# An antibody against a DksA C4-type domain-containing protein

Let's begin with the surface our antibody covers. It is mostly loop, with charged side chains set among cysteines, and it runs onto a helix bearing tyrosine and methionines. It belongs to our target, a DksA C4-type domain-containing protein from Bacteroidales.

Here is the target: MRTERYNEDDFNGFVEELINSSRLEGKESGIAKQMLDKGYDSLSEKQRYIFDKAIENNTVAECQRCGVDIPWCEMLEALDNGGYCGYCQHMMEKINEE

And here is the starting antibody Fv: VH: EVQLVQSGAEVKKPGASVKVSCKASGYTFTIYWMYWVRQAPGQGLEWIGEIDFTNGKANFNEKFKSRATLTVDTSTSTAYLELSSLRSEDTAVYYCARASSTSYWGQGTLVTVSS VL: DIQMTQSPSSLSASVGDRVTITCKASQNIYSYFAWFQQKPGKAPKGLIYSASSLYSGVPSRFSGSGSGTDFTLTISSLQPEDFATYYCQQRFGLPWTFGQGTKVEIK

Predicted starting complex, target first:
Amino acid sequence: MRTERYNEDDFNGFVEELINSSRLEGKESGIAKQMLDKGYDSLSEKQRYIFDKAIENNTVAECQRCGVDIPWCEMLEALDNGGYCGYCQHMMEKINEE
Amino acid sequence: EVQLVQSGAEVKKPGASVKVSCKASGYTFTIYWMYWVRQAPGQGLEWIGEIDFTNGKANFNEKFKSRATLTVDTSTSTAYLELSSLRSEDTAVYYCARASSTSYWGQGTLVTVSS
Amino acid sequence: DIQMTQSPSSLSASVGDRVTITCKASQNIYSYFAWFQQKPGKAPKGLIYSASSLYSGVPSRFSGSGSGTDFTLTISSLQPEDFATYYCQQRFGLPWTFGQGTKVEIK
């Protein structure tokens, strides 16, 4: 996941959802809470590595059909639907209703 | 490294069929959809269709739907485009491609249809 | 089908020039839009996806903007390797469609 995307408005909401859904454990959760409170730049080099890996492991890099960057607000759904953005998920659901 | 390697050039007569292969390597190809595009000499790009590797389901440009078949062989990581009832206007370079944040295209396969 | 109309069809420019190419969709395609570069005898190469995101390895002198129906590719300072044909593409409706292309030539 490109760290430039951490500056998008919905990113902090996604991190909160990872914490609240217990998808982050141990050090990851503590580091994520620090990032939310004090910003990404407050993290040490070791903490950034752990945080970046935690985000990478809990995201889909791109839609598996159309290749768009998946919006942070769609990311948890994309993890559960096989890696699709909301539009492509909708398209696949319409096709399968035949 | 990610590669899409296509089969070699074909020369066909009108009314024949052609089957172009696209072998994927360097990634888990079953995750991503693949699409096919053609380009007639000196012309623009034309989308033929797409296929979901997980279930073999394909969507087509209606222009080709009656003559085109998209298939996959998961054991060889290879996708196939078959186009039947060939006409001279089907002469083109045929490409396979994967939509992603990195641009992956096959090298192209020239199909020439002539009497 | 969703029609994609590029402007201009061709242009001549010098190294260092700012080049702008536009593409108009016949209906709202949101940001399901990409730009490609193609040189003779080669497969197309992706430049921009999602209307404004750079493909991996694409130089920062390339940028894309727009959403809905009106999209723009900008090359901030044209380089010798940028002389090519450029295509826009929509990825919203079936069939996916391309613009007719814009040939960028050396002046």

Every structure and binding effect we discuss is predicted by computer, not measured in a laboratory. Numbering runs sequentially along each chain, with antibody residues marked heavy or light and the rest belonging to the target. We compare each design with the baseline, the best so far, beginning with the starting antibody.

## 1. Heavy W33T

Heavy W33T, in CDR-H1, makes the antibody much less likely to bind, by the model. The tryptophan lies against target R65, Y84 and M92, hydrogen-bonds to Y84, and pairs its backbone with that of Q64. With threonine, the antibody cannot be placed confidently. So small a side chain probably cannot span this patch, and we keep tryptophan.

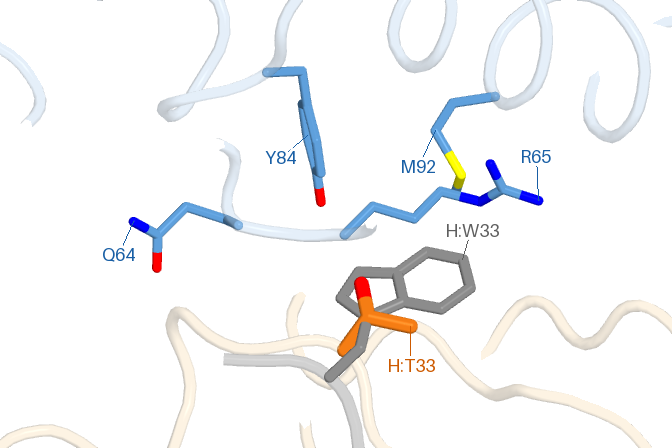
Heavy W33T, with the old side chain in gray, the new in orange, and target Q64, R65, Y84 and M92 in blue. Dashes in these pictures mark polar contacts in a single prediction; only those that persist from model to model count as bonds in the text.

## 2. Light W96E

With light W96E, in CDR-L3, the model finds binding less likely. This tryptophan rests on target R65 and C66, and its replacement leaves no reliable pose. Glutamate could in principle pair with the arginine, but the ring's broad surface seems more useful. The baseline stands.

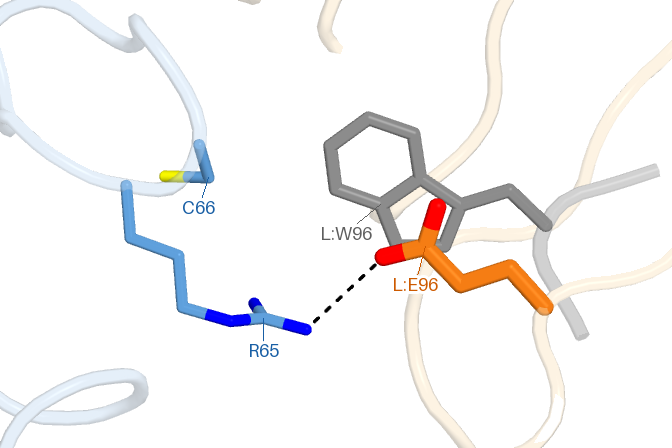
Light W96E near target R65 and C66.

## 3. Heavy K57Q and light Y49R

We combine heavy K57Q in CDR-H2 with light Y49R in the framework, and by the model, binding becomes more likely. Heavy Q57 settles against target I95, which the lysine only grazed. Light Y49 hydrogen-bonds to target R2 and D69, whereas arginine forms a salt bridge with D69 and a hydrogen bond to the G67 backbone.

That pairing may outweigh placing a positive charge near target R2, though we cannot divide the credit here. Both mutations enter the baseline.

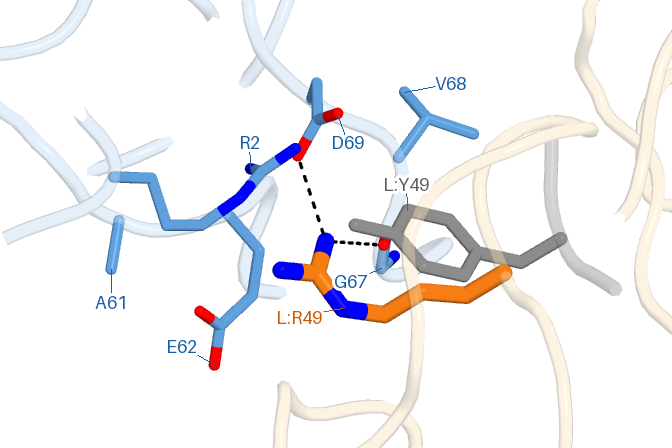
Light Y49R among target R2, G67 and D69.

## 4. Heavy W33Q and heavy S100D

Heavy W33Q together with heavy S100D, in CDR-H3, is less likely to bind, by the model. Glutamine retains the backbone bond to target Q64 and contact with R65, but loses Y84 and M92. The aspartate puts a negative charge beside target E62, which serine only brushed. Lost packing and repulsion could each contribute, and we keep neither mutation.

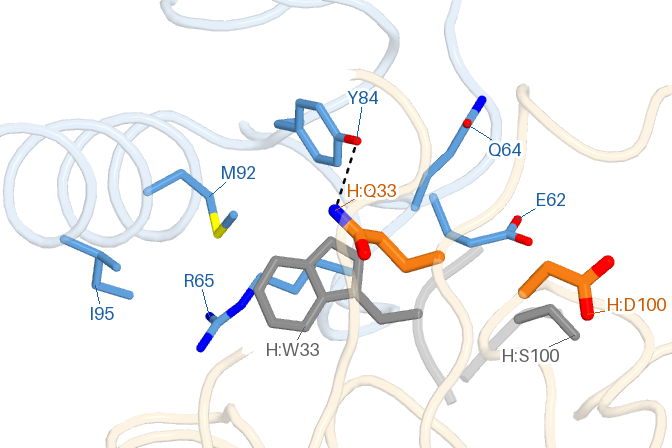
Heavy W33Q and S100D, with target E62, Q64, R65, Y84 and M92.

## 5. Heavy I31T and heavy Y32Q

Now take two CDR-H1 neighbours, heavy I31T and Y32Q: the model rates this design more likely to bind. Both old side chains lie against target Q64, and the tyrosine hydrogen-bonds to E62. Their replacements hardly reach the target, and heavy W33 loses its backbone bond to Q64.

Elsewhere, heavy N59 gains contact with target I95, and light R49 with E62. The contacts offer no clear explanation, but this becomes our baseline.

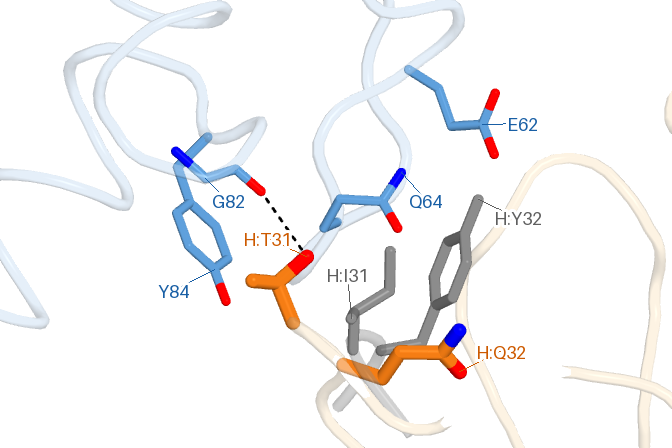
Heavy I31T and Y32Q near target E62, Q64 and G82.

## 6. Light S31K and light L94E

Light S31K in CDR-L1, paired with light L94E in CDR-L3, is about as likely to bind as the baseline, by the model. Light position 31 only skims target V68 with either residue. Light 94 trades hydrophobic contact with target M91 for a salt bridge to R65. That arginine already pairs with heavy E50, so a second acid may add little. The baseline stays.

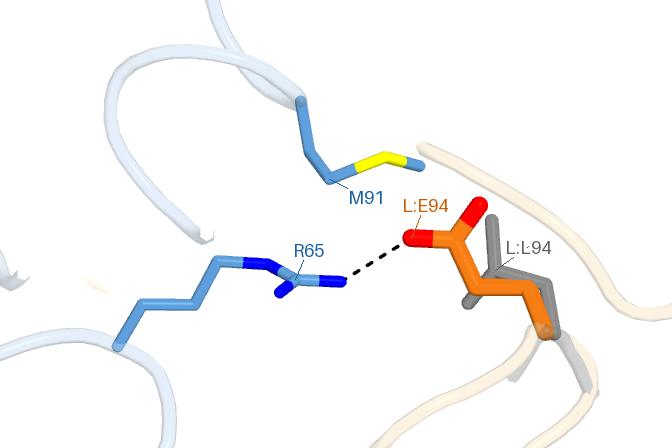
Light L94E with target R65 and M91.

## 7. Heavy S101Y

Heavy S101Y, in CDR-H3, leaves the modelled likelihood of binding essentially unchanged. The backbone hydrogen bond to target E62 survives, while the tyrosine adds packing against E62 and Q64 and a hydrogen bond to Q64. There is apparently room for a ring, yet extra contacts need not bring a gain. We stay with serine.

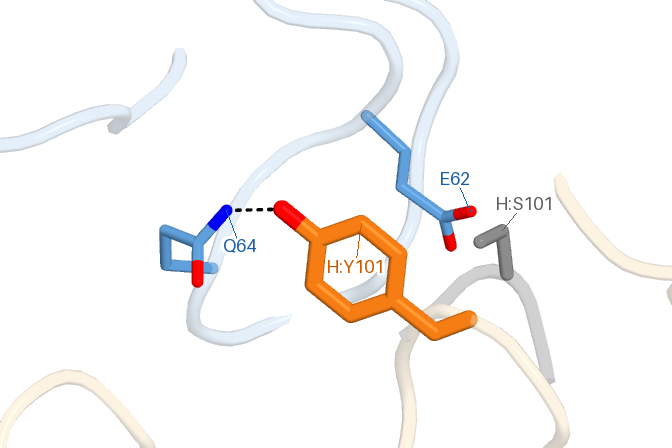
Heavy S101Y beside target E62 and Q64.

## 8. Light R49Q and light F92S

By the model, light R49Q with light F92S, in CDR-L3, is less likely to bind. Glutamine keeps the bond to the target G67 backbone but gives up the D69 salt bridge. Serine preserves a backbone hydrogen bond to target Y87, without the phenylalanine's packing against it.

The pose also shifts: heavy T30 and T31 reach target E62, while light Y32 leaves C66 and V68. Either mutation could be responsible, and both are dropped.

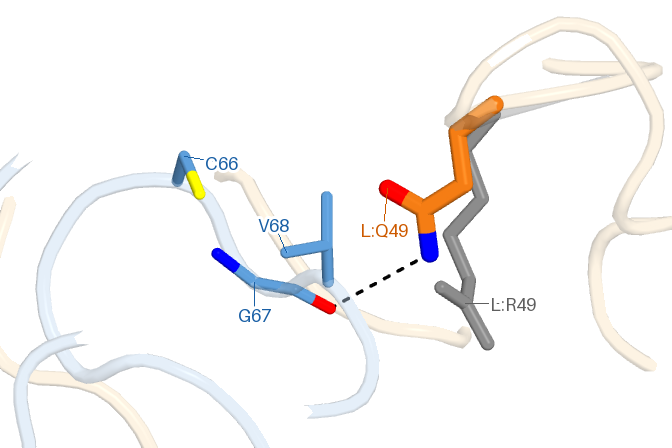
Light R49Q near target C66, G67 and V68, with the old binder laid onto the new pose.

## 9. Light R49G and light S50H

For light R49G plus light S50H, in CDR-L2, binding is neither more nor less likely, by the model. Glycine loses all the arginine's steady contacts, including the salt bridge to target D69. Histidine keeps the serine's packing on V68 and D69 and its bond to the D69 backbone, and adds another hydrogen bond to D69.

Perhaps the histidine compensates, as might removing the positive charge near target R2. We retain the baseline.

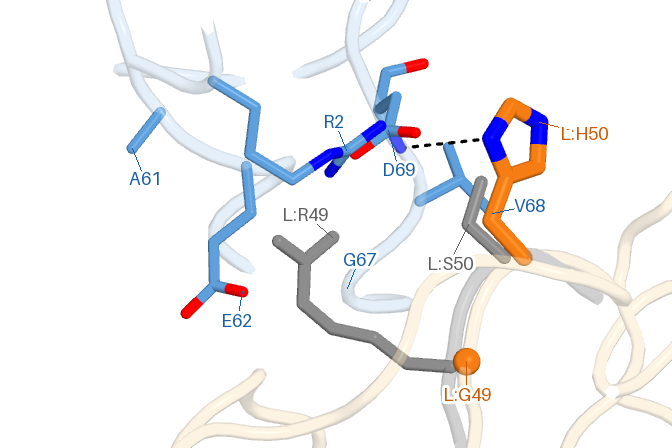
Light R49G and S50H, with target R2, G67, V68 and D69.

## 10. Heavy W33E

Heavy W33E gives a design the model considers less likely to bind. Glutamate still touches target R65, but makes no salt bridge, and the contacts with Y84 and M92 disappear. As with threonine and glutamine, the likely problem is a smaller polar group where a broad ring fits. Tryptophan stays.

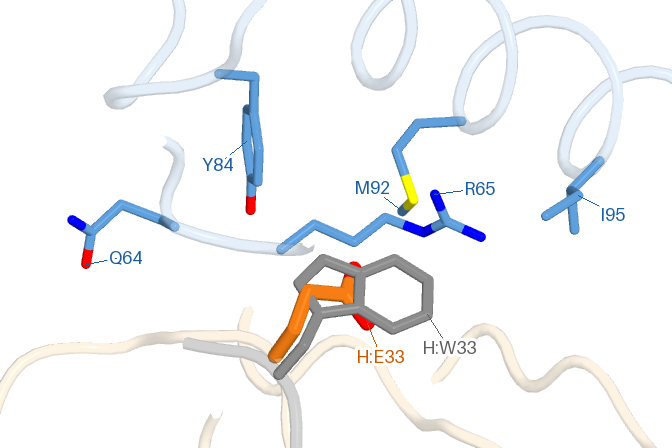
Heavy W33E with target R65, Y84 and M92.

## 11. Heavy E50D and heavy S101K

When heavy E50D, in CDR-H2, joins heavy S101K, binding is far less likely, by the model. The aspartate still forms a salt bridge with target R65. The lysine keeps the backbone bond to target E62 and lies against it, while heavy N59 loses I95.

These modest changes do not explain so large a drop. The shorter acid might strain its pairing, or lysine might fit poorly, but neither is tested alone. We discard both.

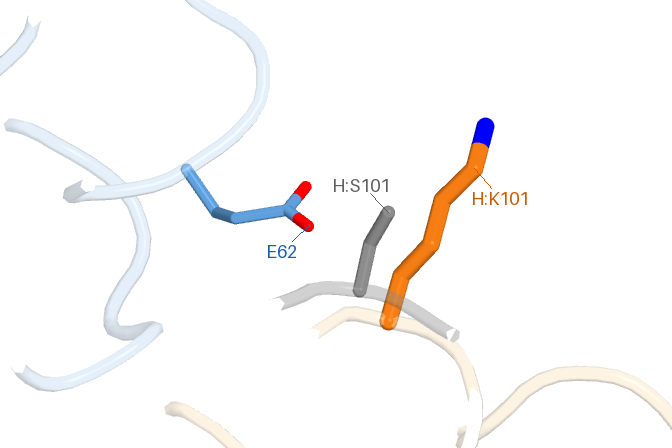
Heavy S101K beside target E62.

## 12. Heavy T31I

Heavy T31I restores the original residue, and the model judges the antibody more likely to bind. Threonine only brushes target G82, and isoleucine has no steady target contact. Heavy S100 gains a hydrogen bond to target E62, so the effect may be indirect, through the seating of the loops.

This is our new baseline. Notice that it differs from design 3 only by heavy Y32Q, which lets us credit that glutamine with a predicted gain.

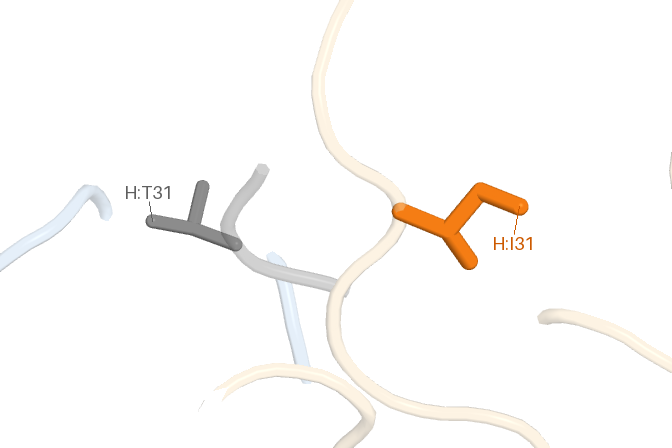
Heavy T31I, with the old binder laid onto the new pose and no target residue close enough to draw.

## 13. Light S31K and light L94E

On this baseline, light S31K and L94E make binding about as likely as before, by the model. Again light 31 scarcely meets target V68, and light 94 exchanges M91 packing for an R65 salt bridge. Heavy S100 also loses its bond to target E62. The trade looks even on both backgrounds, and we leave it out.

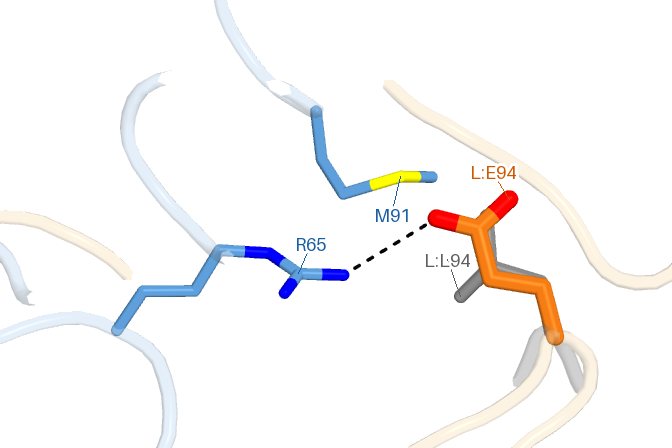
Light L94E alongside target R65 and M91.

## 14. Light R49Y

Light R49Y, a return to the starting tyrosine, is less likely to bind, by the model. A hydrogen bond to target D69 replaces the salt bridge, and the bond to the G67 backbone goes. This single mutation shows that the model prefers arginine here, plausibly for those two interactions, despite nearby target R2. We keep arginine.

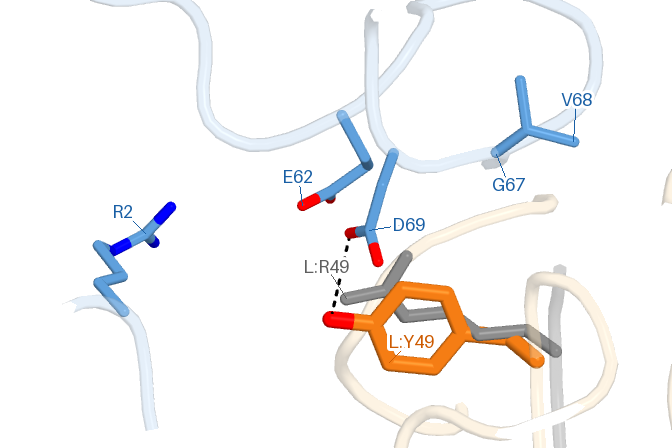
Light R49Y near target R2, G67 and D69.

## 15. Heavy A99V and light R49Y

Combine heavy A99V, in CDR-H3, with light R49Y, and by the model the design is much less likely to bind. Alanine sits against target C66, while valine touches both C66 and R65. The tyrosine now makes only glancing contacts, with no bond to target G67 or D69, and heavy S100 loses its bond to E62.

The drop exceeds that of light R49Y alone, suggesting that the branched valine crowds the target loop. The baseline holds.

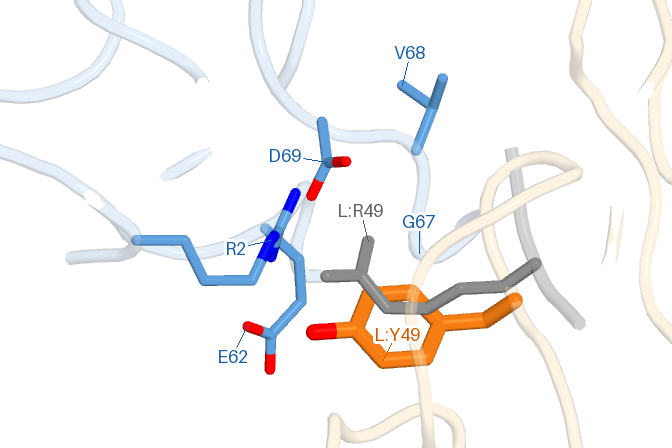
Light R49Y with target R2, E62, G67 and D69.

## What this target wants

Design 12 is the best overall, and by the model it is far more likely to bind than the starting antibody. It carries heavy Y32Q, heavy K57Q and light Y49R, though heavy K57Q is never tested alone.

Here is its sequence: VH: EVQLVQSGAEVKKPGASVKVSCKASGYTFTIQWMYWVRQAPGQGLEWIGEIDFTNGQANFNEKFKSRATLTVDTSTSTAYLELSSLRSEDTAVYYCARASSTSYWGQGTLVTVSS VL: DIQMTQSPSSLSASVGDRVTITCKASQNIYSYFAWFQQKPGKAPKGLIRSASSLYSGVPSRFSGSGSGTDFTLTISSLQPEDFATYYCQQRFGLPWTFGQGTKVEIK

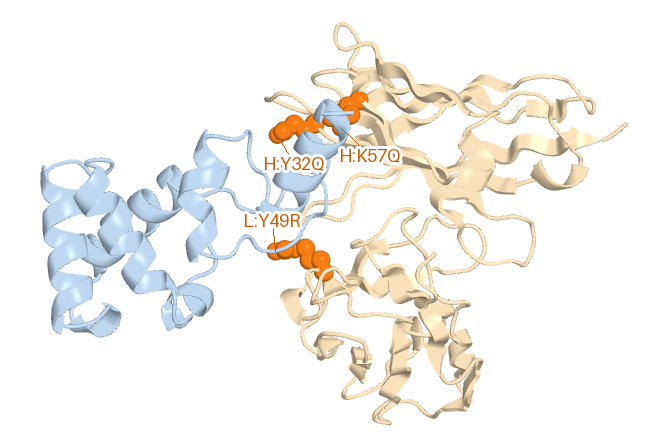
The whole final complex, with the target in pale blue, the binder in pale orange, and side chains that differ from the start as orange spheres.

The predictions favor broad aromatic side chains around target R65 and C66: heavy W33, which also reaches Y84 and M92, and light W96. Light Y32 and F92 lie against target Y87, though neither is tested alone. Heavy position 99 appears to need something as small as alanine.

Around these, the predictions favor well-placed polar partners. Glutamine at heavy 32 touches target Q64 and, in the confidently modelled final complex, hydrogen-bonds to Y84 and the G82 backbone. Heavy E50 pairs with target R65, and serines at heavy 100 and 101 bond to E62. Arginine at light 49 suits target D69, although glycine there with histidine at light 50 does about as well. At heavy 31, isoleucine is preferred to threonine.

The predictions argue against replacing either tryptophan with a smaller polar residue or adding bulk at heavy 99. With less certainty, since the mutations come in pairs, they also discourage an acid beside target E62, heavy E50D with S101K, and light R49Q with F92S.